Biochemist: How does an antibody grip a surface that mixes greasy methionines and aromatic rings with charged side chains? That is the problem posed by this site on a TfoX N-terminal domain-containing protein from Actinomycetes.

The target sequence is: MTYDEGLAQRIRERLGEQPAVTEKRMFGGLAFLLHGNMTVAVSDEEVVVRVGTDGSEQALARPEARPMDFTGRPMRGWVTVSGPALAEDAVLDHWITTAVAFADTLPPK

The starting antibody Fv is: VH: QVQLVQSGAEVKKPGASVKVSCKASGYDFDFHDYNWVRQAPRQGLEWMGMIFPDDDYTRYAQKFKDRVTMTRDTSTSTVYMELSSLRSEDTAVYYCARLDPGFKLKVSGYWGQGTLVTVSS VL: DIVMTQTPLSLSVTPGQPASISCRSSESVLYNSGNSYLYWYLHKPGQPPQLLIYLASKRFSGVPDRFSGSGSGTDFTLKISRVEAEDVGVYYCMQNKEGLWTFGGGTKVEIK

Computed backbone of the complex, before any changes:
Amino acid sequence: MTYDEGLAQRIRERLGEQPAVTEKRMFGGLAFLLHGNMTVAVSDEEVVVRVGTDGSEQALARPEARPMDFTGRPMRGWVTVSGPALAEDAVLDHWITTAVAFADTLPPK
Amino acid sequence: QVQLVQSGAEVKKPGASVKVSCKASGYDFDFHDYNWVRQAPRQGLEWMGMIFPDDDYTRYAQKFKDRVTMTRDTSTSTVYMELSSLRSEDTAVYYCARLDPGFKLKVSGYWGQGTLVTVSS
Amino acid sequence: DIVMTQTPLSLSVTPGQPASISCRSSESVLYNSGNSYLYWYLHKPGQPPQLLIYLASKRFSGVPDRFSGSGSGTDFTLKISRVEAEDVGVYYCMQNKEGLWTFGGGTKVEIK
Repeated sequence: MTYDEGLAQRIRERLGEQPAVTEKRMFGGLAFLLHGNMTVAVSDEEVVVRVGTDGSEQALARPEARPMDFTGRPMRGWVTVSGPALAEDAVLDHWITTAVAFADTLPPK
Repeated sequence: QVQLVQSGAEVKKPGASVKVSCKASGYDFDFHDYNWVRQAPRQGLEWMGMIFPDDDYTRYAQKFKDRVTMTRDTSTSTVYMELSSLRSEDTAVYYCARLDPGFKLKVSGYWGQGTLVTVSS
Repeated sequence: DIVMTQTPLSLSVTPGQPASISCRSSESVLYNSGNSYLYWYLHKPGQPPQLLIYLASKRFSGVPDRFSGSGSGTDFTLKISRVEAEDVGVYYCMQNKEGLWTFGGGTKVEIK
């Protein structure tokens, strides 16, 4: 089990310290949940972002994004974002904003 | 320490339905595919379908598409497989299985103990 | 559906000798990450299937190093360098490339 701790810290800082945000070991890495809903997760140097089914086409238009594959199947509403692209703060900011925007549409768990 | 514990053996008559449960212990119940696989006597392994409990997404093998339903109960961390219109050839051991590649396809593999379903007149 | 063809249907092996099992898929099971979504299982009577090899060549935790997998795309091989009594059972290859699982027909391994 591994994940980029520096990337995880950059994500943590952007989500802010608040009771609604929790962290959990998931997907072989570290997941960040907003009101109990998975929002973004880090494994190794990659990030999985929950964008929702309606957001998938726009998200996948970006060159750093790929469909999330789970057990060999494409998962609608989720994307994987390449680690090298996330070195840019503006790119990380975009994906965190996108993930939070979708998570805010979900009922709290 | 993920464990998958299935319900006990069942005897059914042709035309009936059976519902087999698979309770997952551990964490992250919602975020894994749960697969159902059966083996009839002197036959190979046969995949029936899957469910992803987080959003209730299901895929069924074409052979079972019209007769199988997979459901979940998040509050009890349990998935179910219901097979209707049972025939004698549905006599088999039924397994639930979890094969989770994670982000970089790092696999964990867990199988329930199996449930014998016998269909006889 | 992707059809998986295993050969041979059975093997009778002297203890300590090698065994080799072939699996061929009707379509490539290679995925965009460069991995082949190909798995090997051992199924013994009265037990659930045991995962031996994942992603064509990676040994699952706790599996002895006498088991090795190779191949990519459509042609795959499981090798047992020295067969032991505990290796008896039916071996299955399985693919899950589109999230739809298909199993090979199985290869029964017995000790002479």

Structural biologist: Every structure and binding effect here is computed, not measured. HC and LC mark the antibody's heavy and light chains, numbered sequentially along each.

Biochemist: What does HC Phe31Tyr do in CDR-H1?

Structural biologist: It gives a large predicted gain and is carried forward. Either ring lies against target Met26, Phe27, Met38 and Trp78, but tyrosine adds hydrogen bonds to the Met38 backbone and Lys109. Its hydroxyl probably satisfies polar groups bordering this hydrophobic patch.

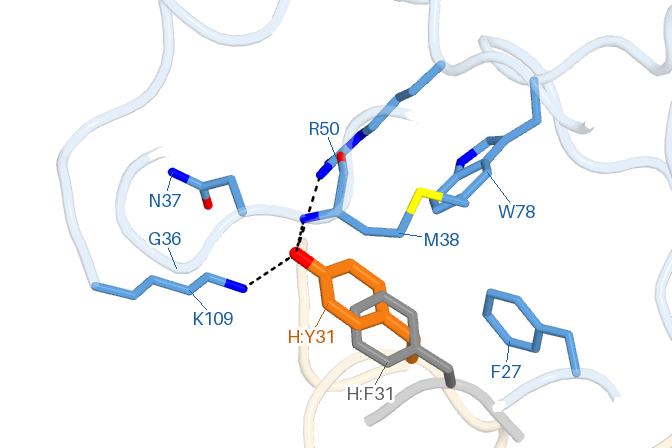
HC Phe31Tyr, with the old side chain gray, the new one orange, and target residues including Met38, Trp78 and Lys109 blue. These views use one predicted model apiece and draw its polar contacts as dashes; the discussion ignores those that don't recur across predictions.

Biochemist: And HC Tyr31Ile at the same position?

Structural biologist: That variant underperforms badly in silico. It yields no reliable pose, so I can only infer that a short, branched side chain replaces neither the ring's packing nor the hydroxyl's bonds.

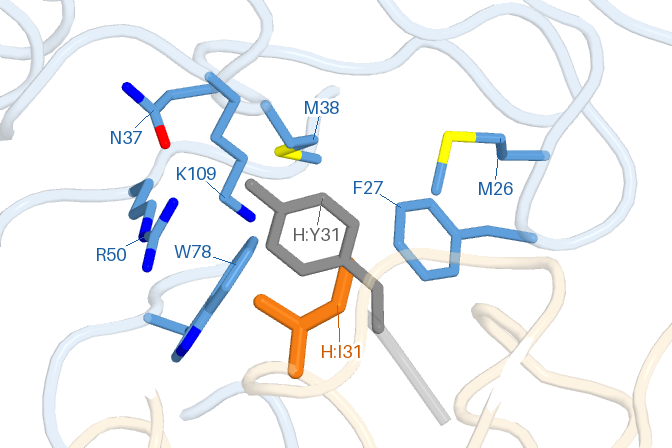
HC Tyr31Ile with target Met26, Phe27, Met38 and Trp78.

Biochemist: What about HC Asp33Trp, also in CDR-H1?

Structural biologist: A large predicted loss. The aspartate forms a salt bridge with target Arg73. Tryptophan removes the charge and adds bulk, and either could matter, but the modelled complex is too uncertain to tell.

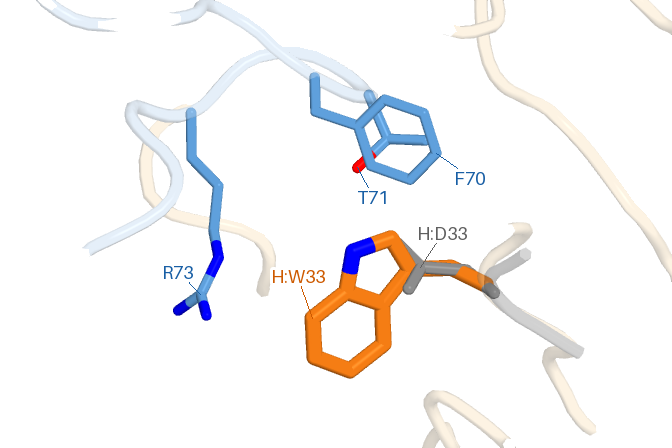
HC Asp33Trp with target Phe70, Thr71 and Arg73.

Biochemist: How does HC Gly102Asp fare in CDR-H3?

Structural biologist: It outperforms the best design so far in silico and is kept. Glycine only grazes target Phe27, whereas aspartate rests against it, though HC Leu99 loses target Thr71 and HC Phe103 loses target Val42. Aspartate is no obvious partner for a phenyl ring, so it may act through the loop's shape.

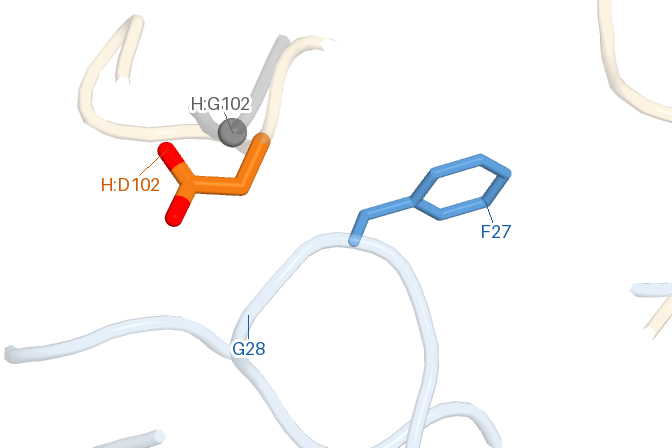
HC Gly102Asp with target Phe27 and Gly28.

Biochemist: And LC Asn96Asp, in CDR-L3?

Structural biologist: It underperforms in silico. Asparagine lightly brushes target Thr71 and Gly72, while aspartate holds no lasting contact, and CDR-H3 loses some packing with target Phe27, Ala41 and Phe70. A neutral amide may suit this spot better than a charge.

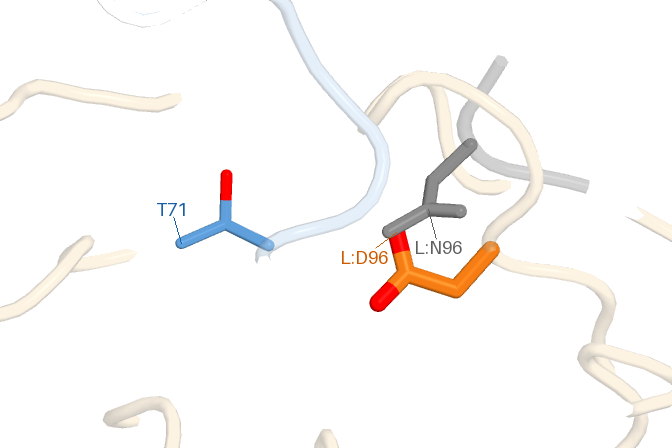
LC Asn96Asp with target Thr71.

Biochemist: What happens with HC Asp102Thr?

Structural biologist: A predicted loss, so aspartate stays. Threonine still meets target Phe27, so that contact alone doesn't explain the preference. Among other changes, HC Phe103 loses its backbone hydrogen bond to Phe27 and HC Leu105 leaves target Phe70, which suggests an effect on loop geometry.

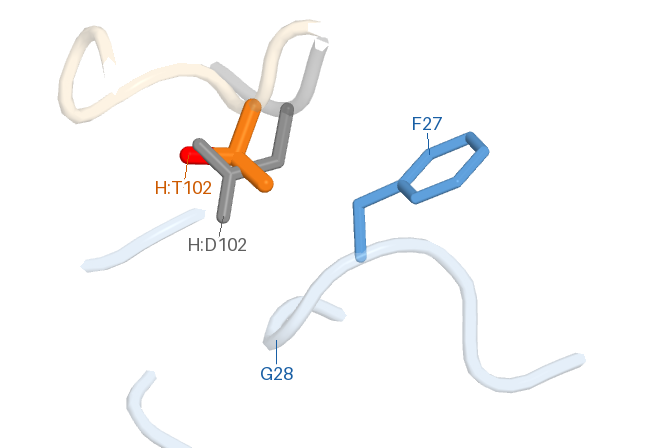
HC Asp102Thr with target Phe27 and Gly28.

Biochemist: What of LC Gly99Gln, in CDR-L3?

Structural biologist: The predicted loss is large. Glycine's backbone hydrogen bond with target Gly72 gives way to glutamine packing against target Arg73. CDR-H3 also rearranges its contacts, gaining some hydrogen bonds but losing the packing of HC Pro101 on target Phe70 and Thr71. A side chain here may prevent the backbones from approaching closely.

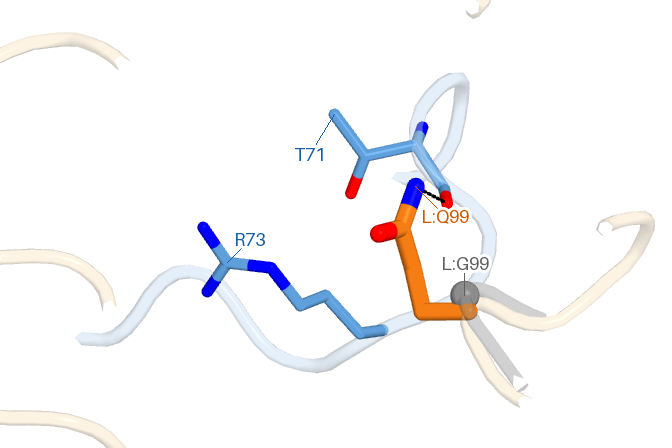
LC Gly99Gln with target Thr71 and Arg73.

Biochemist: And HC Pro101Tyr, in CDR-H3?

Structural biologist: That is a predicted gain, and it becomes the best design so far. Both residues lie against target Phe70 and Thr71. Elsewhere, HC Asp55 gains a salt bridge to target Arg76, HC Phe103 regains target Val42 and LC Tyr31 reaches target Arg73, while HC Asp28 loses its bridge to target Lys24. A broader ring or a freer backbone may seat the antibody better.

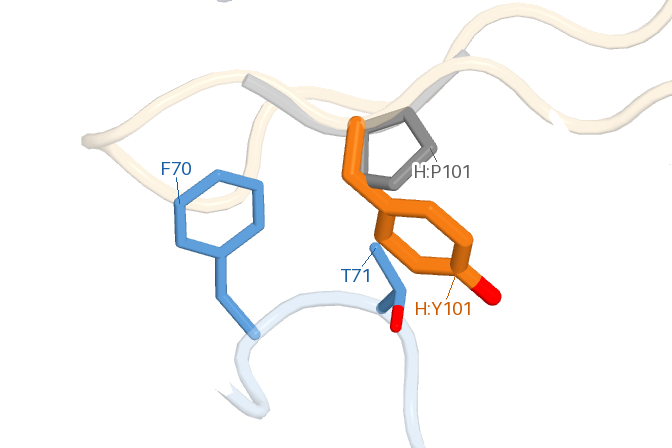
HC Pro101Tyr with target Phe70 and Thr71.

Biochemist: How about HC Phe103Glu, in the same loop?

Structural biologist: It underperforms by a wide margin in silico. Phenylalanine nestles among target Phe27, Gly29, Ala41, Val42, Ser43, Glu46, Val48 and Phe70, with a backbone hydrogen bond to Phe27. Glutamate keeps no stable contact, presumably because this largely nonpolar pocket cannot repay the cost of stripping water from a carboxylate.

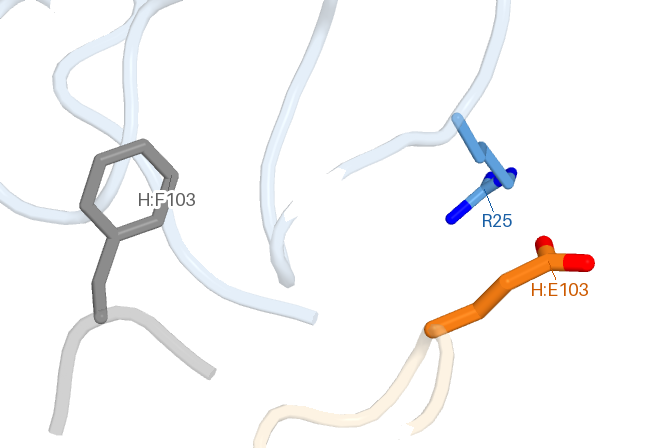
HC Phe103Glu with target Arg25.

Biochemist: What does HC Asp54Lys do in CDR-H2?

Structural biologist: It brings a large predicted loss. Aspartate pairs with target Arg50 and Lys109. No dependable pose emerges for lysine, but repulsion from those positive charges is a likely cause.

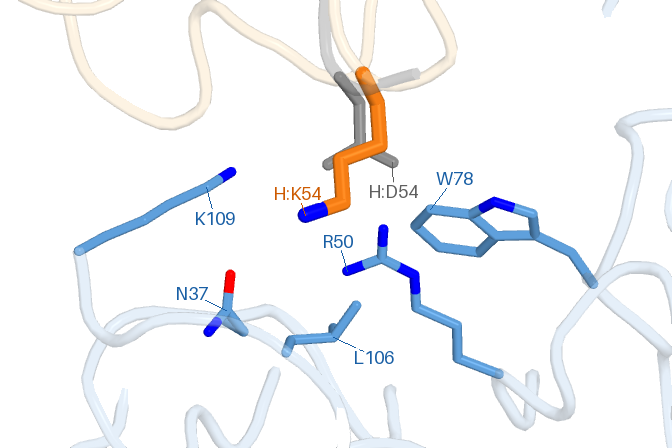
HC Asp54Lys with target Arg50, Trp78 and Lys109.

Biochemist: And HC Asp28Gly, in CDR-H1?

Structural biologist: It comes out about level in silico and isn't adopted. In the best design so far, aspartate only skims target Met26, and glycine makes no persistent contact, so there seems little to lose.

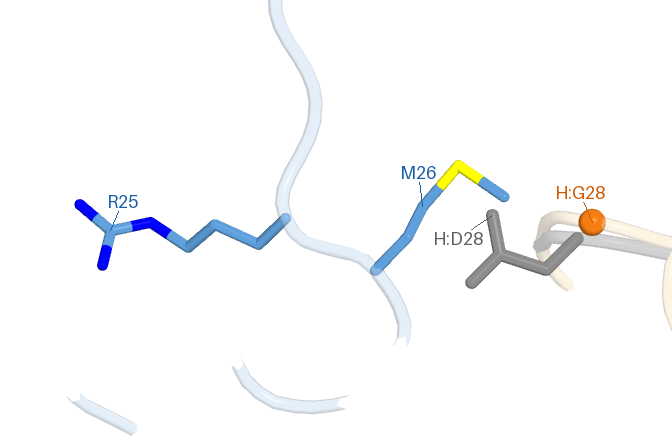
HC Asp28Gly with target Arg25 and Met26.

Biochemist: What comes of HC Tyr101Phe?

Structural biologist: Essentially no predicted change, and tyrosine stays. Phenylalanine preserves the packing against target Phe70 and Thr71, although LC Asn32 loses a hydrogen bond to the backbone of target Asp69. The hydroxyl appears dispensable here, unlike at HC position 31.

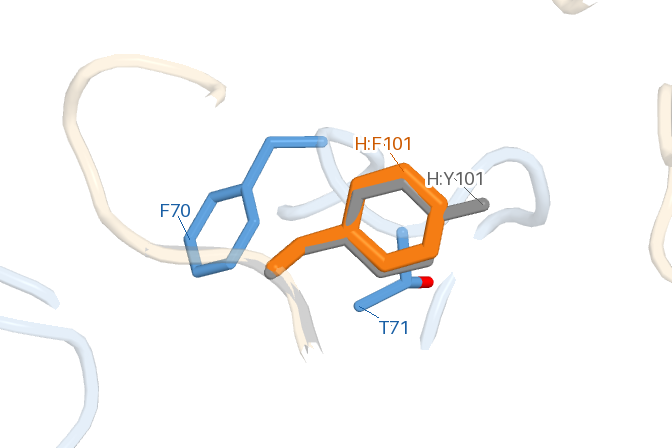
HC Tyr101Phe with target Phe70 and Thr71.

Biochemist: How does HC Tyr31Glu compare?

Structural biologist: It underperforms heavily in silico. Glutamate forms salt bridges with target Arg50 and Lys109 and still touches Trp78, but gives up packing with Met26, Phe27 and Met38, along with the hydrogen bond to the Met38 backbone. Matching charges apparently cannot make up for uncovering that hydrophobic patch.

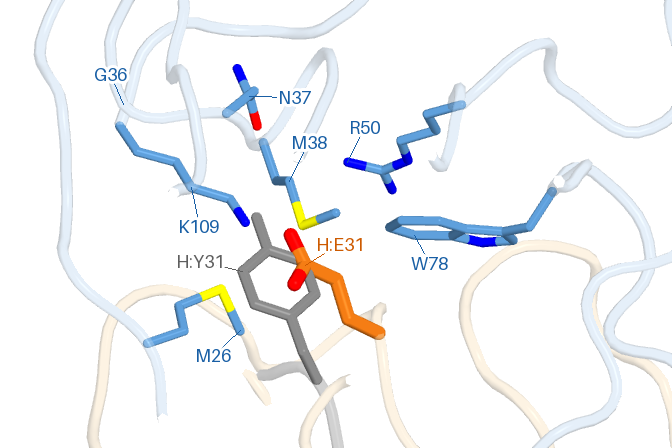
HC Tyr31Glu with target Met38, Arg50, Trp78 and Lys109.

Biochemist: And the mutation LC Gly99Asn?

Structural biologist: A large predicted loss. Glycine now sits only lightly against target Gly72 and Arg73. Asparagine leans on Arg73, and despite some new contacts elsewhere, HC Asp102 loses target Phe27 and HC Phe103 loses target Val42 and Phe70. As with glutamine, added bulk seems to unsettle CDR-H3.

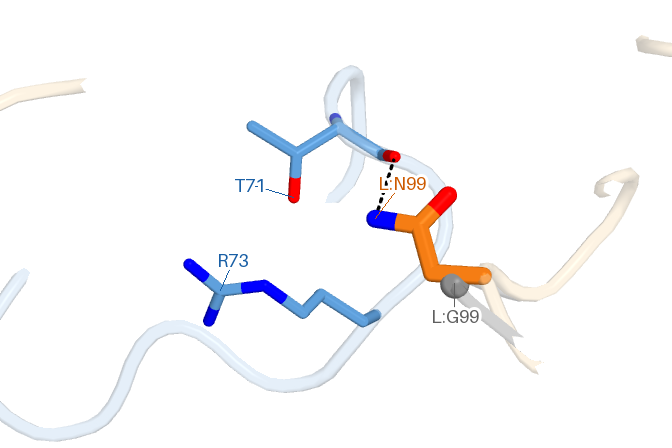
LC Gly99Asn with target Thr71 and Arg73.

Biochemist: What about LC Tyr31Asp, in CDR-L1?

Structural biologist: In silico, it greatly underperforms. Tyrosine lies along target Asp69, Gly72 and Arg73, whereas aspartate holds on to nothing. Nearby, LC Asn32 and LC Tyr37 lose hydrogen bonds to the same target loop. Aspartate is probably too short, and Asp69 may repel it.

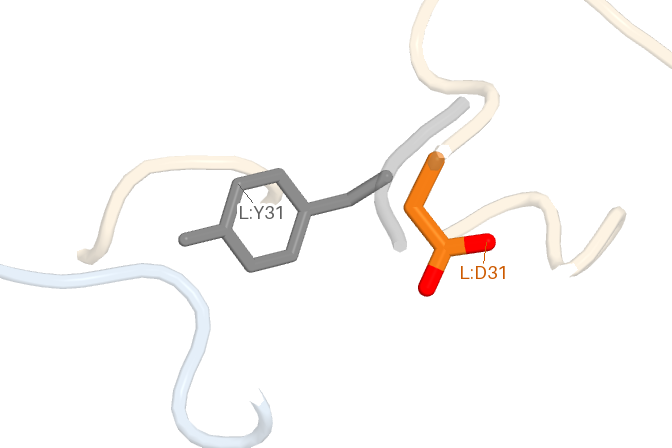
LC Tyr31Asp in close-up.

Biochemist: And HC Tyr101Asp?

Structural biologist: The result is a large predicted loss. The ring's packing against target Phe70 and Thr71 disappears and the antibody shifts, leaving aspartate with faint contacts to target Met1, Met26, Phe27 and Gly28. Proline, tyrosine and phenylalanine all offer nonpolar surface, which this position seems to need.

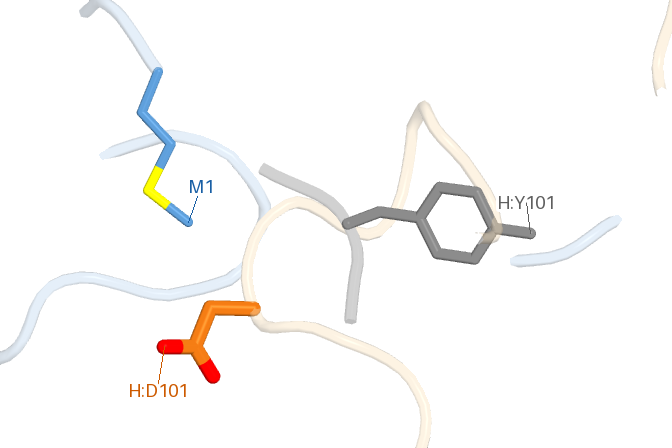
HC Tyr101Asp with target Met1.

Biochemist: Which design is best overall?

Structural biologist: The one carrying HC Phe31Tyr/Pro101Tyr/Gly102Asp. It far outperforms the start in silico, and its interface is modelled with confidence.

Its sequence is: VH: QVQLVQSGAEVKKPGASVKVSCKASGYDFDYHDYNWVRQAPRQGLEWMGMIFPDDDYTRYAQKFKDRVTMTRDTSTSTVYMELSSLRSEDTAVYYCARLDYDFKLKVSGYWGQGTLVTVSS VL: DIVMTQTPLSLSVTPGQPASISCRSSESVLYNSGNSYLYWYLHKPGQPPQLLIYLASKRFSGVPDRFSGSGSGTDFTLKISRVEAEDVGVYYCMQNKEGLWTFGGGTKVEIK

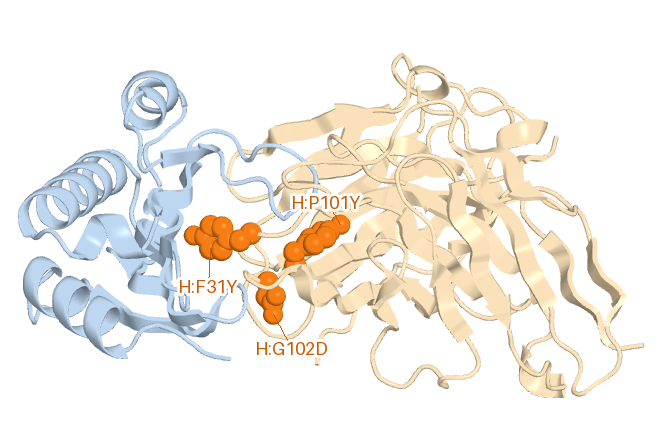
The whole final complex, with the target pale blue, the antibody pale orange and the side chains of HC Phe31Tyr/Pro101Tyr/Gly102Asp as orange spheres.

Biochemist: So what does this target want from a binder?

Structural biologist: The predictions favor aromatic rings supported by well-placed acids. HC Phe103 fills the pocket around target Phe27, Ala41 and Val48, while HC Tyr31 covers the patch around target Met38 and Trp78 and adds hydrogen bonds. Tyrosine or phenylalanine at HC 101, together with LC Tyr31, holds the target loop from Asp69 to Arg73. HC Asp33 pairs with target Arg73, and HC Asp54 with target Arg50 and Lys109.

They also favor aspartate at HC 102, neutral asparagine at LC 96 and glycine at LC 99, while HC 28 seems able to do without its side chain. They disfavor swapping the interface rings for acids, even where new salt bridges form, as well as isoleucine at HC 31, tryptophan at HC 33, a positive charge at HC 54 and added bulk at LC 99.